Substitutions in a nanobody against an Hpt domain-containing protein

The nanobody studied here covers a mostly helical surface of an Hpt domain-containing protein from Eubacteriales, where hydrophobic side chains lie alongside negatively charged aspartates. All structures and outcomes below are computed predictions, and none comes from a laboratory assay.

Target sequence: MNRNDALRAYGVNLNEVMERFINDEALYYDCLNAFIDDPSFYGLHDAILAKEYETAFHHAHTLKGVASNLGLSPLLTAVADIVEPLRKHDYSNLEQQYDAVRTEREKLQQILAG

Starting nanobody: QVQLVEYGGGSVQAGGYLRLSCVASGSIFNFLFMGWYRQAPGKERELVASIVIGRPPRYADSVKGRFTISRDNAKNTVYLQMNSLKPEDTAVYYCAAFDKEADYPYYWGQGTQVTVSS

This is the structural model for those sequences.
Amino acid sequence: MNRNDALRAYGVNLNEVMERFINDEALYYDCLNAFIDDPSFYGLHDAILAKEYETAFHHAHTLKGVASNLGLSPLLTAVADIVEPLRKHDYSNLEQQYDAVRTEREKLQQILAG
Amino acid sequence: QVQLVEYGGGSVQAGGYLRLSCVASGSIFNFLFMGWYRQAPGKERELVASIVIGRPPRYADSVKGRFTISRDNAKNTVYLQMNSLKPEDTAVYYCAAFDKEADYPYYWGQGTQVTVSS
């Protein structure tokens, strides 16, 4: 399975995303590779562990914006599911919510490695 | 809102050089990508050079070895040094950027004309 087929299976609408990237597929993949290593993934977890919830919200919000624009729907859902509790100061389930984000990041790392 | 403004376009003879700059204005902190595209009359817009954070610069095959992209993060500016210019390089050159923190993160400048005469 090529990477485009793997991204489609993951949930990316490549036609919609390519319109946004003016059919520059190489740019899209460069942005994906840069994003999956974005320090906000580690910054989110570190902030949760330190109970720095305003910082955690900022990292989660950044991840949400980029995931949305790269068309990464399952990751976007996972990130959105932690952004809303953080906005509402509901910290009761943050490790499980973060684990969902980590899981989606790992799936994308495997797609980009293959 | 971020705005991109291109500078440095103009007319030169073949074999000459130009340096383009693209200045991002507004709140400007976290671009994932900045780069240059060009569009010749009757042709589609094509990538010329790009910088994505953490990755080496990328160039169109037609400009490799002649053009160099660089970025000054402190000034939110990307440059395109264009050497050994050819008539085929004649186009409107557009700056583009992808801001990681905006809801509509993909921005284009208005373009600057580059004309290379034989």
């Amino acid at each position: 399975m090529n990477r485009n087929d793997a991204l489609r299976a993951y949930g990316v609408n490549l036609n919609e995303v390519m319109e946004r990237f003016i059919n520059d597929e190489a740019l899209y993949y460069d942005c994906l590779n840069a994003f999956i290593d974005d320090p906000s993934f580690y910054g989110l977890h570190d902030a949760i562990l330190a109970k720095e919830y305003e910082t955690a919200f900022h990292h989660a919000h950044t991840l949400k914006g980029v995931a949305s624009n790269l068309g990464l729907s399952p990751l976007l859902t996972a990130v959105a599911d932690i952004v809303e509790p953080l906005r509402k100061h509901d910290y009761s389930n943050l490790e499980q919510q973060y684990d969902a984000v980590r899981t989606e990041r790992e799936k994308l790392q495997q797609i980009l490695a293959g | 809102q971020v705005q991109l403004v291109e500078y440095g376009g103009g007319s030169v003879q073949a074999g000459g050089y130009l340096r383009l700059s693209c200045v991002a204005s507004g709140s400007i902190f976290n671009f994932l990508f900045m780069g240059w595209y060009r569009q010749a009359p009757g042709k589609e817009r094509e990538l010329v050079a790009s910088i994505v954070i953490g990755r080496p610069p990328r160039y169109a095959d037609s400009v490799k070895g002649r053009f160099t992209i660089s970025r000054d993060n402190a000034k939110n500016t990307v440059y395109l040094q264009m050497n050994s210019l050819k008539p085929e390089d004649t186009a409107v050159y557009y700056c583009a950027a992808f801001d990681k923190e905006a809801d509509y993160p993909y921005y284009w400048g208005q373009g600057t004309q580059v004309t290379v005469s034989s």

Residues are numbered sequentially along each chain, not by an antibody scheme. At the start, the binder's CDR1 loop rests on target Leu27 and Cys31, while CDR2 lies over target Asp30 and its neighbours. CDR3 reaches target Phe21, Asp38, Val66, Asn69 and Leu70, and framework residues Tyr37 and Trp108 meet target Ile22. Each trial modifies the incumbent, the best design so far, and is compared with it.

Trial 1. Binder Val52 to Asn replaces a CDR2 side chain that sits against target Asp30 and Cys31. Predicted binding is essentially unchanged, and the starting design remains the incumbent. Asn52 touches target Ala34 instead, binder Leu32 moves from target Cys31 to Phe35 and Asp38, and binder Arg55 loses its salt bridge to target Asp30. The gains and losses of this rearrangement may roughly cancel.

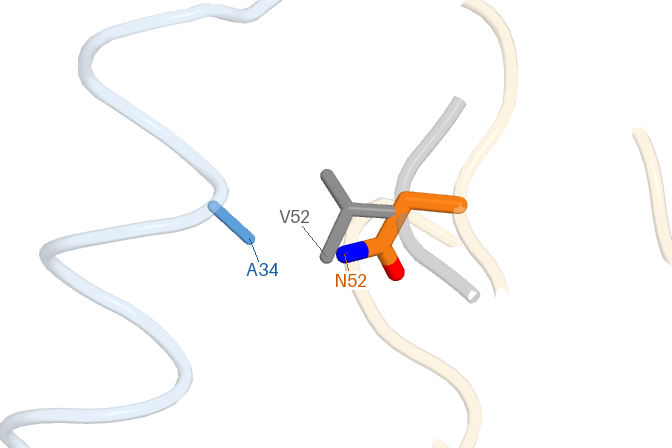
Binder Val52 to Asn beside target Ala34, with the old binder laid onto the new pose, the old side chain gray, the new one orange and the target blue. Only one of the repeated predictions is pictured each time, with dashes for its possible hydrogen bonds; the text follows the consensus of the predictions, so the two can differ.

Trial 2. Binder Val52 to Ile adds a carbon to the same side chain facing target Asp30 and Cys31. The variant is predicted to bind worse and is dropped. It has no reliable modelled placement, so the reason is an inference: the space may be too snug for a longer branch.

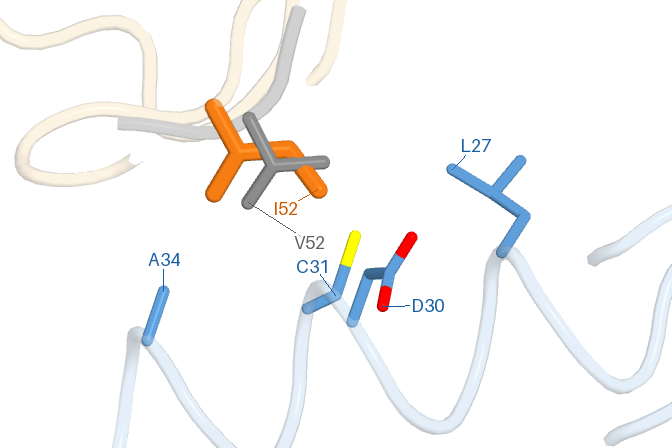
Binder Val52 to Ile, with target Leu27, Asp30, Cys31 and Ala34.

Trial 3. Binder Phe33 to Arg exchanges the CDR1 ring lying on target Leu27 for a long, positive side chain. Predicted binding is greatly reduced, and Phe33 stays. The complex cannot be modelled with confidence, but a charged group is probably a poor partner for the nonpolar leucine, even with acidic residues nearby.

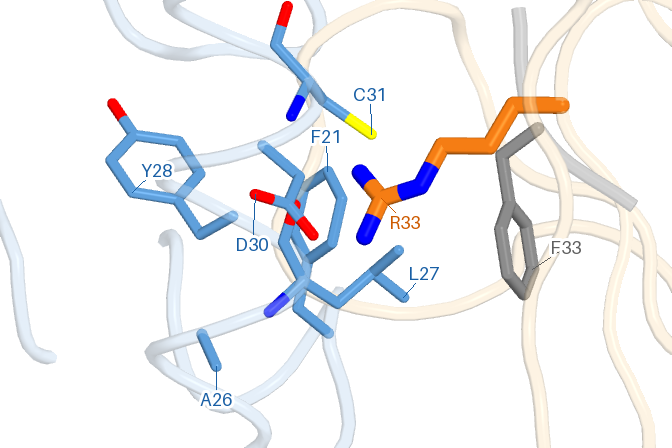
Binder Phe33 to Arg, overlaid on the earlier pose near target Phe21, Leu27, Asp30 and Cys31.

Trial 4. The binder receives Arg58 to Leu in CDR2, with Phe98 to Ser and Lys100 to His in CDR3. Arg58 forms salt bridges with target Asp24 and Asp30, Phe98 contacts target Phe21, Asn69 and Leu70, and Lys100 pairs with target Asp38. The combination is expected to hurt badly and is discarded. No dependable pose emerges. Removing positive charges and a large hydrophobic ring plausibly strips away several anchors, though their separate costs are unknown.

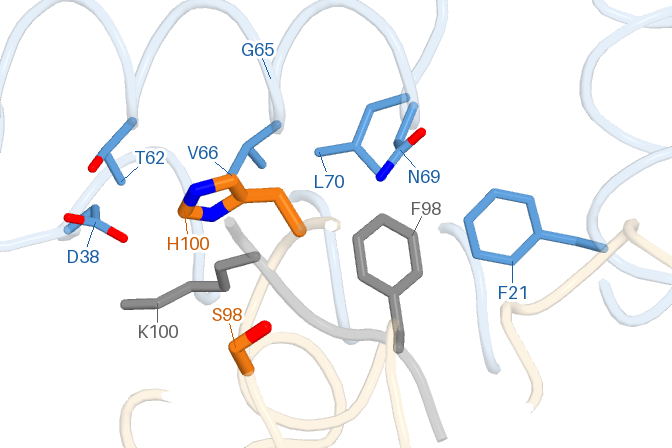
Binder Lys100 to His and Phe98 to Ser, with target Phe21, Asp38, Val66, Asn69 and Leu70.

Trial 5. Binder Leu32 to Tyr and Phe33 to Asp in CDR1 accompany Tyr106 to Phe in CDR3. Leu32 leans on target Cys31 and Phe33 on target Leu27, while Tyr106 only grazes target Arg20 and Leu27. This design is predicted to bind far worse, so the incumbent stands. Its position on the target is uncertain. An aspartate facing a leucine on an acidic surface is a reasonable suspect, but the trial cannot single out one substitution.

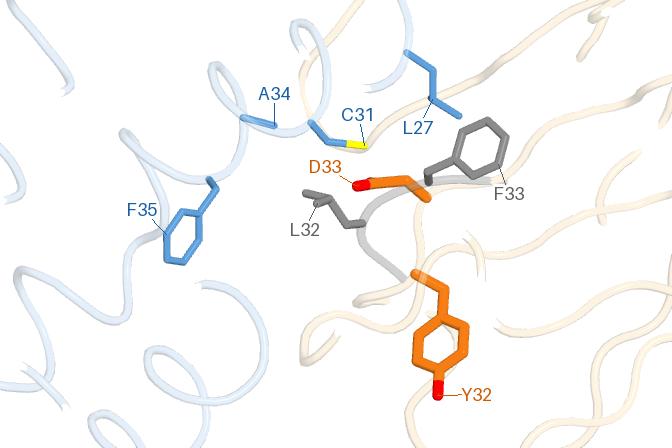
Binder Leu32 to Tyr and Phe33 to Asp, overlaid on the earlier pose with target Leu27, Cys31, Ala34 and Phe35.

Trial 6. Binder Tyr106 to Phe, now alone, removes the hydroxyl from the ring that skims target Arg20 and Leu27. Predicted binding is improved, and this design becomes the incumbent. Phe106 settles against target Arg20, Phe21 and Leu27, and binder Pro105 also reaches that arginine, although binder Tyr37 loses its hydrogen bond to target Asp24. Without a hydroxyl that needs water or a polar partner, the ring can probably sit closer to the hydrophobic patch. A useful substitution can thus be hidden in an unfavorable group, as this one is in trial 5.

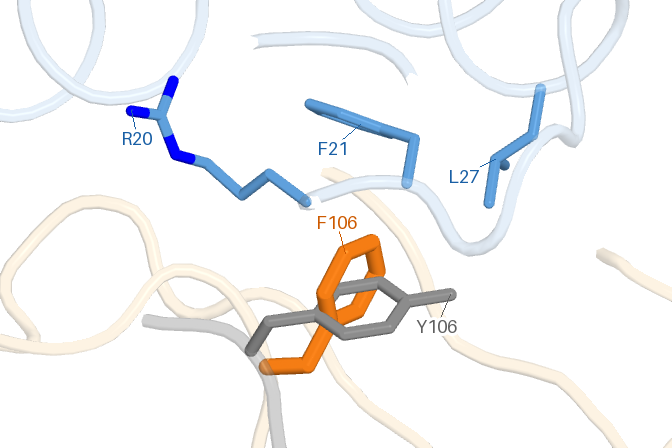
Binder Tyr106 to Phe, with target Arg20, Phe21 and Leu27.

Trial 7. Binder Arg55 to Gln in CDR2 joins Phe98 to Trp and Pro105 to Leu in CDR3. In the incumbent, Arg55 forms a salt bridge with target Asp30, Phe98 touches target Phe21, Cys31, Asn69 and Leu70, and Pro105 meets target Arg20 and Asn69. The set is expected to help, and all three are carried forward. Trp98 keeps the old ring's partners and adds target Val66, Leu105 adds target Phe21, and Gln55 rests on target Asp30 without a charge pair. Among the losses is the salt bridge from binder Arg58 to target Asp24. Fuller hydrophobic coverage may outweigh the lost electrostatics, but the credit belongs to the group.

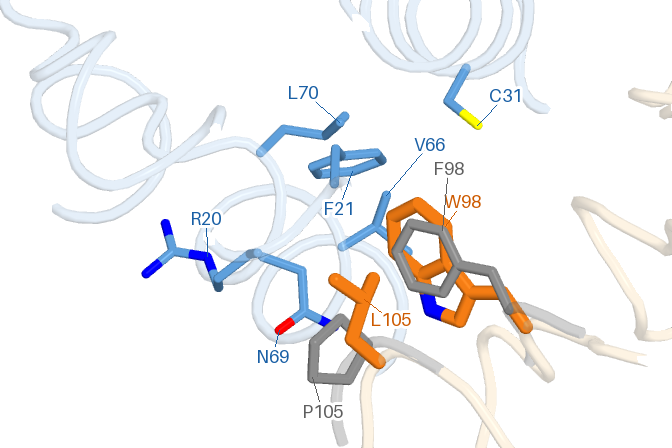
Binder Phe98 to Trp and Pro105 to Leu, with target Arg20, Phe21, Cys31, Val66, Asn69 and Leu70.

Trial 8. Binder Val52 to Tyr puts an aromatic ring where valine meets target Asp30 and Cys31. Predicted binding is reduced, so valine is kept. Tyr52 contacts target Ala34, Phe35 and Asp38, hydrogen bonding to the last, but the whole binder shifts. Its Leu32, Phe33 and Tyr37 come away from target Cys31, Leu27 and Ile22, respectively. The new contacts apparently do not repay the packing lost elsewhere.

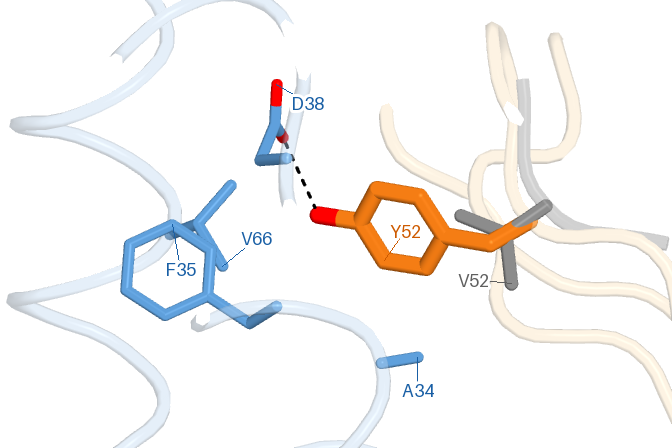
Binder Val52 to Tyr, with the old binder laid onto the new pose beside target Ala34, Phe35, Asp38 and Val66.

Trial 9. Binder Ser50 to Leu enlarges a CDR2 residue that has no consistent contact with the target. The variant is predicted to bind much worse and is set aside. No trustworthy complex is available to explain why. Leucine may crowd neighbouring binder side chains or the nearby target Leu27.

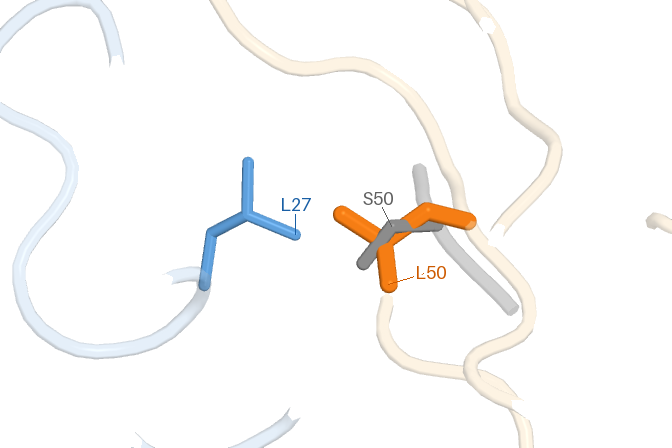
Binder Ser50 to Leu, with target Leu27.

Trial 10. Binder Pro57 to Ile changes another CDR2 residue without a lasting target contact. Predicted binding is improved, and Ile57 enters the incumbent. The isoleucine does not engage the target steadily either, so contacts do not explain the gain. Releasing proline's backbone constraint might let the loop sit more comfortably.

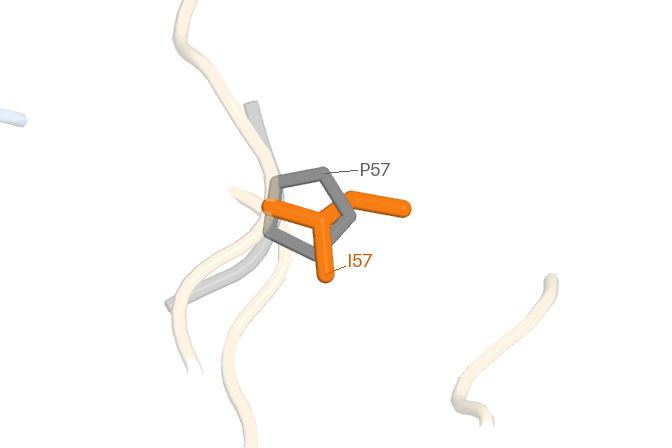
Binder Pro57 to Ile, with no target residue close enough to be drawn.

Trial 11. Binder Ile53 to Tyr, Gln55 to Phe and Arg58 to Thr all fall in CDR2. Ile53 brushes target Ala34, Gln55 lies against target Asp30, and Arg58 touches target Ala26 while pairing with that same aspartate. Together they sharply reduce predicted binding, and none is retained. The binding geometry is unresolved. Loss of the salt bridge could be responsible, as could the bulk of the new rings.

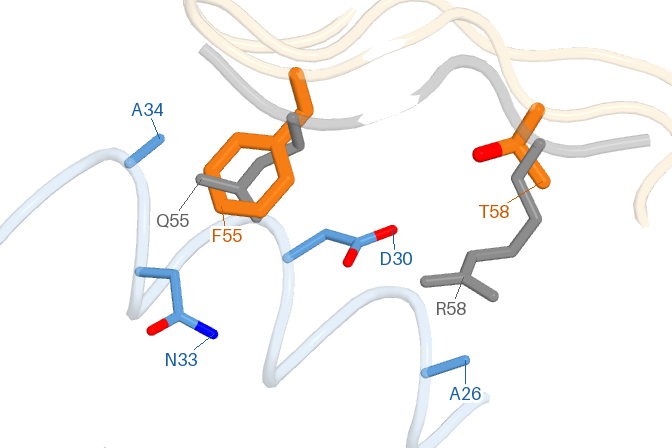
Binder Gln55 to Phe and Arg58 to Thr, with target Ala26, Asp30, Asn33 and Ala34.

Trial 12. Binder Phe33 to Tyr adds a hydroxyl to the CDR1 ring on target Leu27. This is expected to hurt greatly, and the incumbent holds. Tyr33 still lies on that leucine, and the modest changes elsewhere, including a new hydrogen bond from binder Glu101 to target Thr62, do not account for so large a drop. Burying an unpaired hydroxyl may be costly, which would fit the result with arginine here.

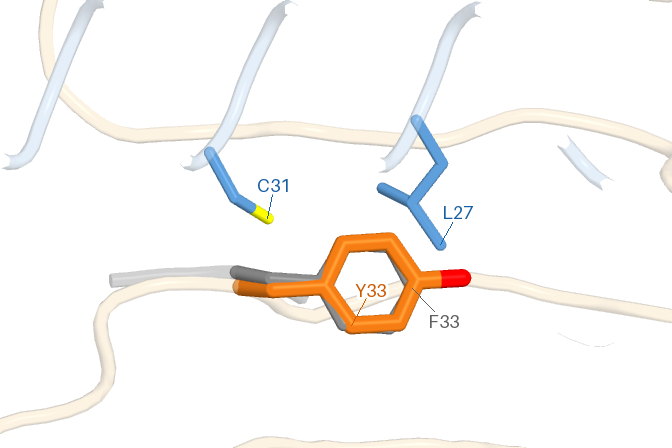
Binder Phe33 to Tyr, with target Leu27 and Cys31.

Trial 13. Binder Trp98 to Asp swaps the CDR3 ring spanning target Phe21, Cys31, Val66, Asn69 and Leu70 for a short acid. Predicted binding falls steeply, and Trp98 remains. Asp98 makes only glancing contact with target Asn69. The likely cost is an unfilled hydrophobic patch with a charge left beside it.

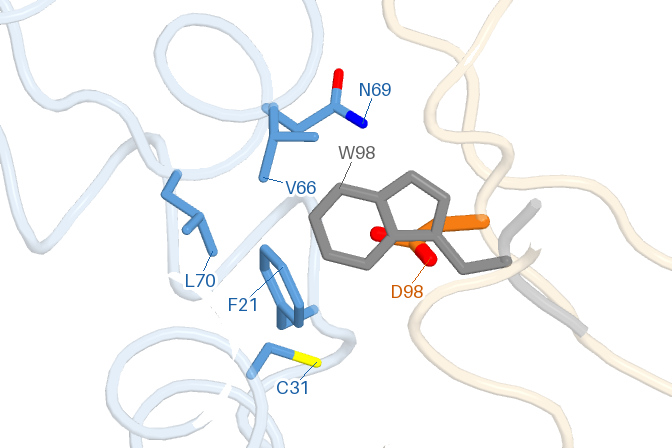
Binder Trp98 to Asp, with target Phe21, Cys31, Val66, Asn69 and Leu70.

Trial 14. Binder Val52 to Asp introduces a carboxylate at the CDR2 position touching target Asp30 and Cys31. The design is predicted to bind far worse and is not kept. It finds no convincing placement, possibly because the new charge is hard to bury and repels target Asp30.

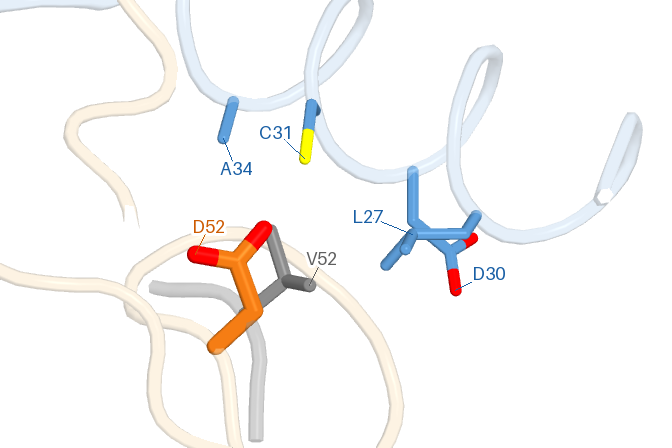
Binder Val52 to Asp, overlaid on the earlier pose with target Leu27, Asp30, Cys31 and Ala34.

Trial 15. Binder Val52 to Thr trades a methyl for a hydroxyl next to target Asp30 and Cys31. Predicted binding is reduced, and valine stays. Thr52 touches the same target residues. With shape and contacts nearly constant, the comparison suggests that valine's nonpolar character matters as well as its size.

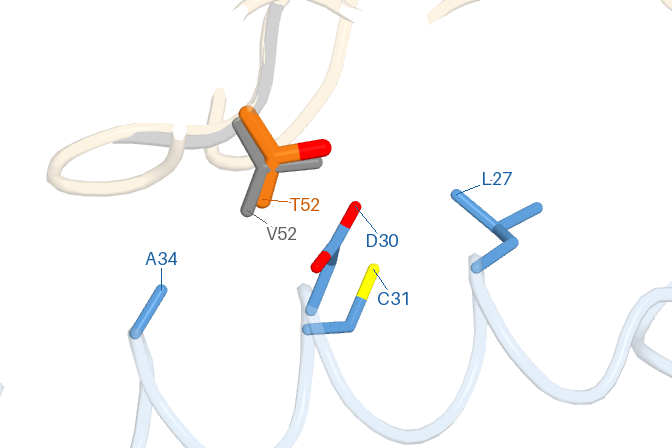
Binder Val52 to Thr, with target Leu27, Asp30, Cys31 and Ala34.

Trial 16. Binder Leu32 to Phe and Phe33 to His in CDR1 are combined with Lys100 to Asp in CDR3. Leu32 contacts target Cys31, Phe33 covers target Leu27, and Lys100 lies along target Thr62 and forms a salt bridge with target Asp38. The set is expected to hurt severely and is rejected. The modelled complex is too uncertain to interpret. Charge reversal beside target Asp38 and disturbed CDR1 packing are both plausible causes.

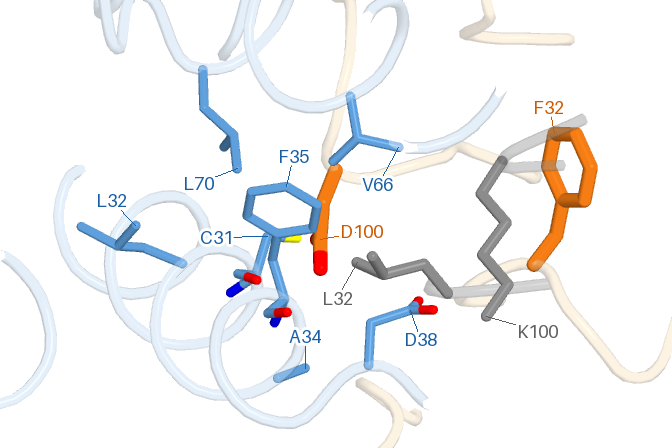
Binder Leu32 to Phe and Lys100 to Asp, overlaid on the earlier pose near target Cys31, Phe35, Asp38 and Val66.

Trial 17. Binder Val52 to Asn is tried on the current incumbent, where valine still meets target Asp30 and Cys31. Predicted binding is greatly reduced, and the substitution is dropped. No well-defined pose is found, although the same change is neutral in trial 1. Perhaps the substitutions adopted since then disfavor the rearrangement that accommodates asparagine in the starting design. An outcome in one background need not transfer to another.

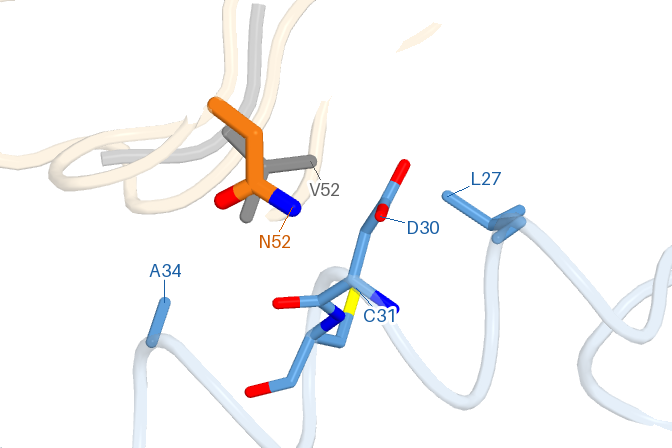
Binder Val52 to Asn, with target Leu27, Asp30, Cys31 and Ala34.

Trial 18. Binder Arg58 to Lys keeps the positive charge of the CDR2 residue that touches target Ala26 and pairs with target Asp30. The variant is predicted to bind worse, so arginine is retained. Lys58 preserves the salt bridge but packs against the aspartate instead of target Ala26. Arginine's longer reach and flat guanidinium group probably supply something that charge alone does not.

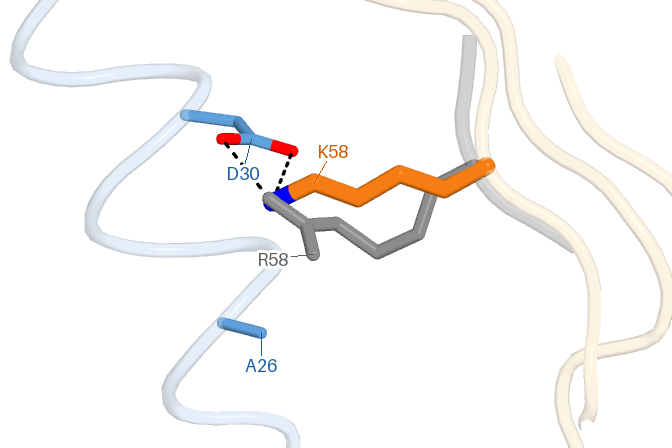
Binder Arg58 to Lys, with target Ala26 and Asp30.

The best design overall is the incumbent from trial 10, carrying Arg55 to Gln, Pro57 to Ile, Phe98 to Trp, Pro105 to Leu and Tyr106 to Phe. It is predicted to bind far better than the starting nanobody, and its interface is modelled with confidence.

Final nanobody: QVQLVEYGGGSVQAGGYLRLSCVASGSIFNFLFMGWYRQAPGKERELVASIVIGQPIRYADSVKGRFTISRDNAKNTVYLQMNSLKPEDTAVYYCAAWDKEADYLFYWGQGTQVTVSS

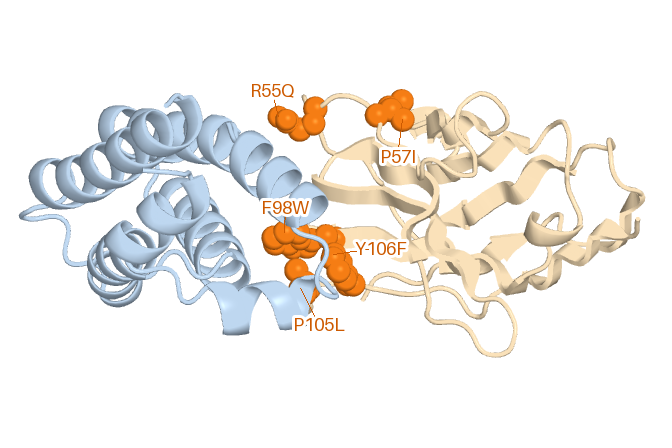
The whole final complex, with the target pale blue, the binder pale orange and the side chains that differ from the start as orange spheres.

For this target, the predictions favor a binder whose CDR3 covers the patch around target Phe21, Val66 and Leu70 with hydrophobic side chains. That means a large aromatic at binder position 98 and phenylalanine over tyrosine at 106. The gain from binder Trp98, Leu105 and Gln55 is established only as a set. Beside this patch, the preference is for an unmodified binder Phe33 on target Leu27 and a compact, nonpolar Val52 against target Asp30 and Cys31.

The predictions also favor positive partners for the target's aspartates: binder Arg58 over lysine at target Asp30, and probably binder Lys100 at target Asp38, though that residue is only changed in groups. Away from steady contact, they prefer serine to leucine at binder position 50 and isoleucine to proline at 57. The substitutions they advise against are added polarity at binder positions 33 and 52, extra bulk at 50 and 52, and a small polar or acidic residue at 98.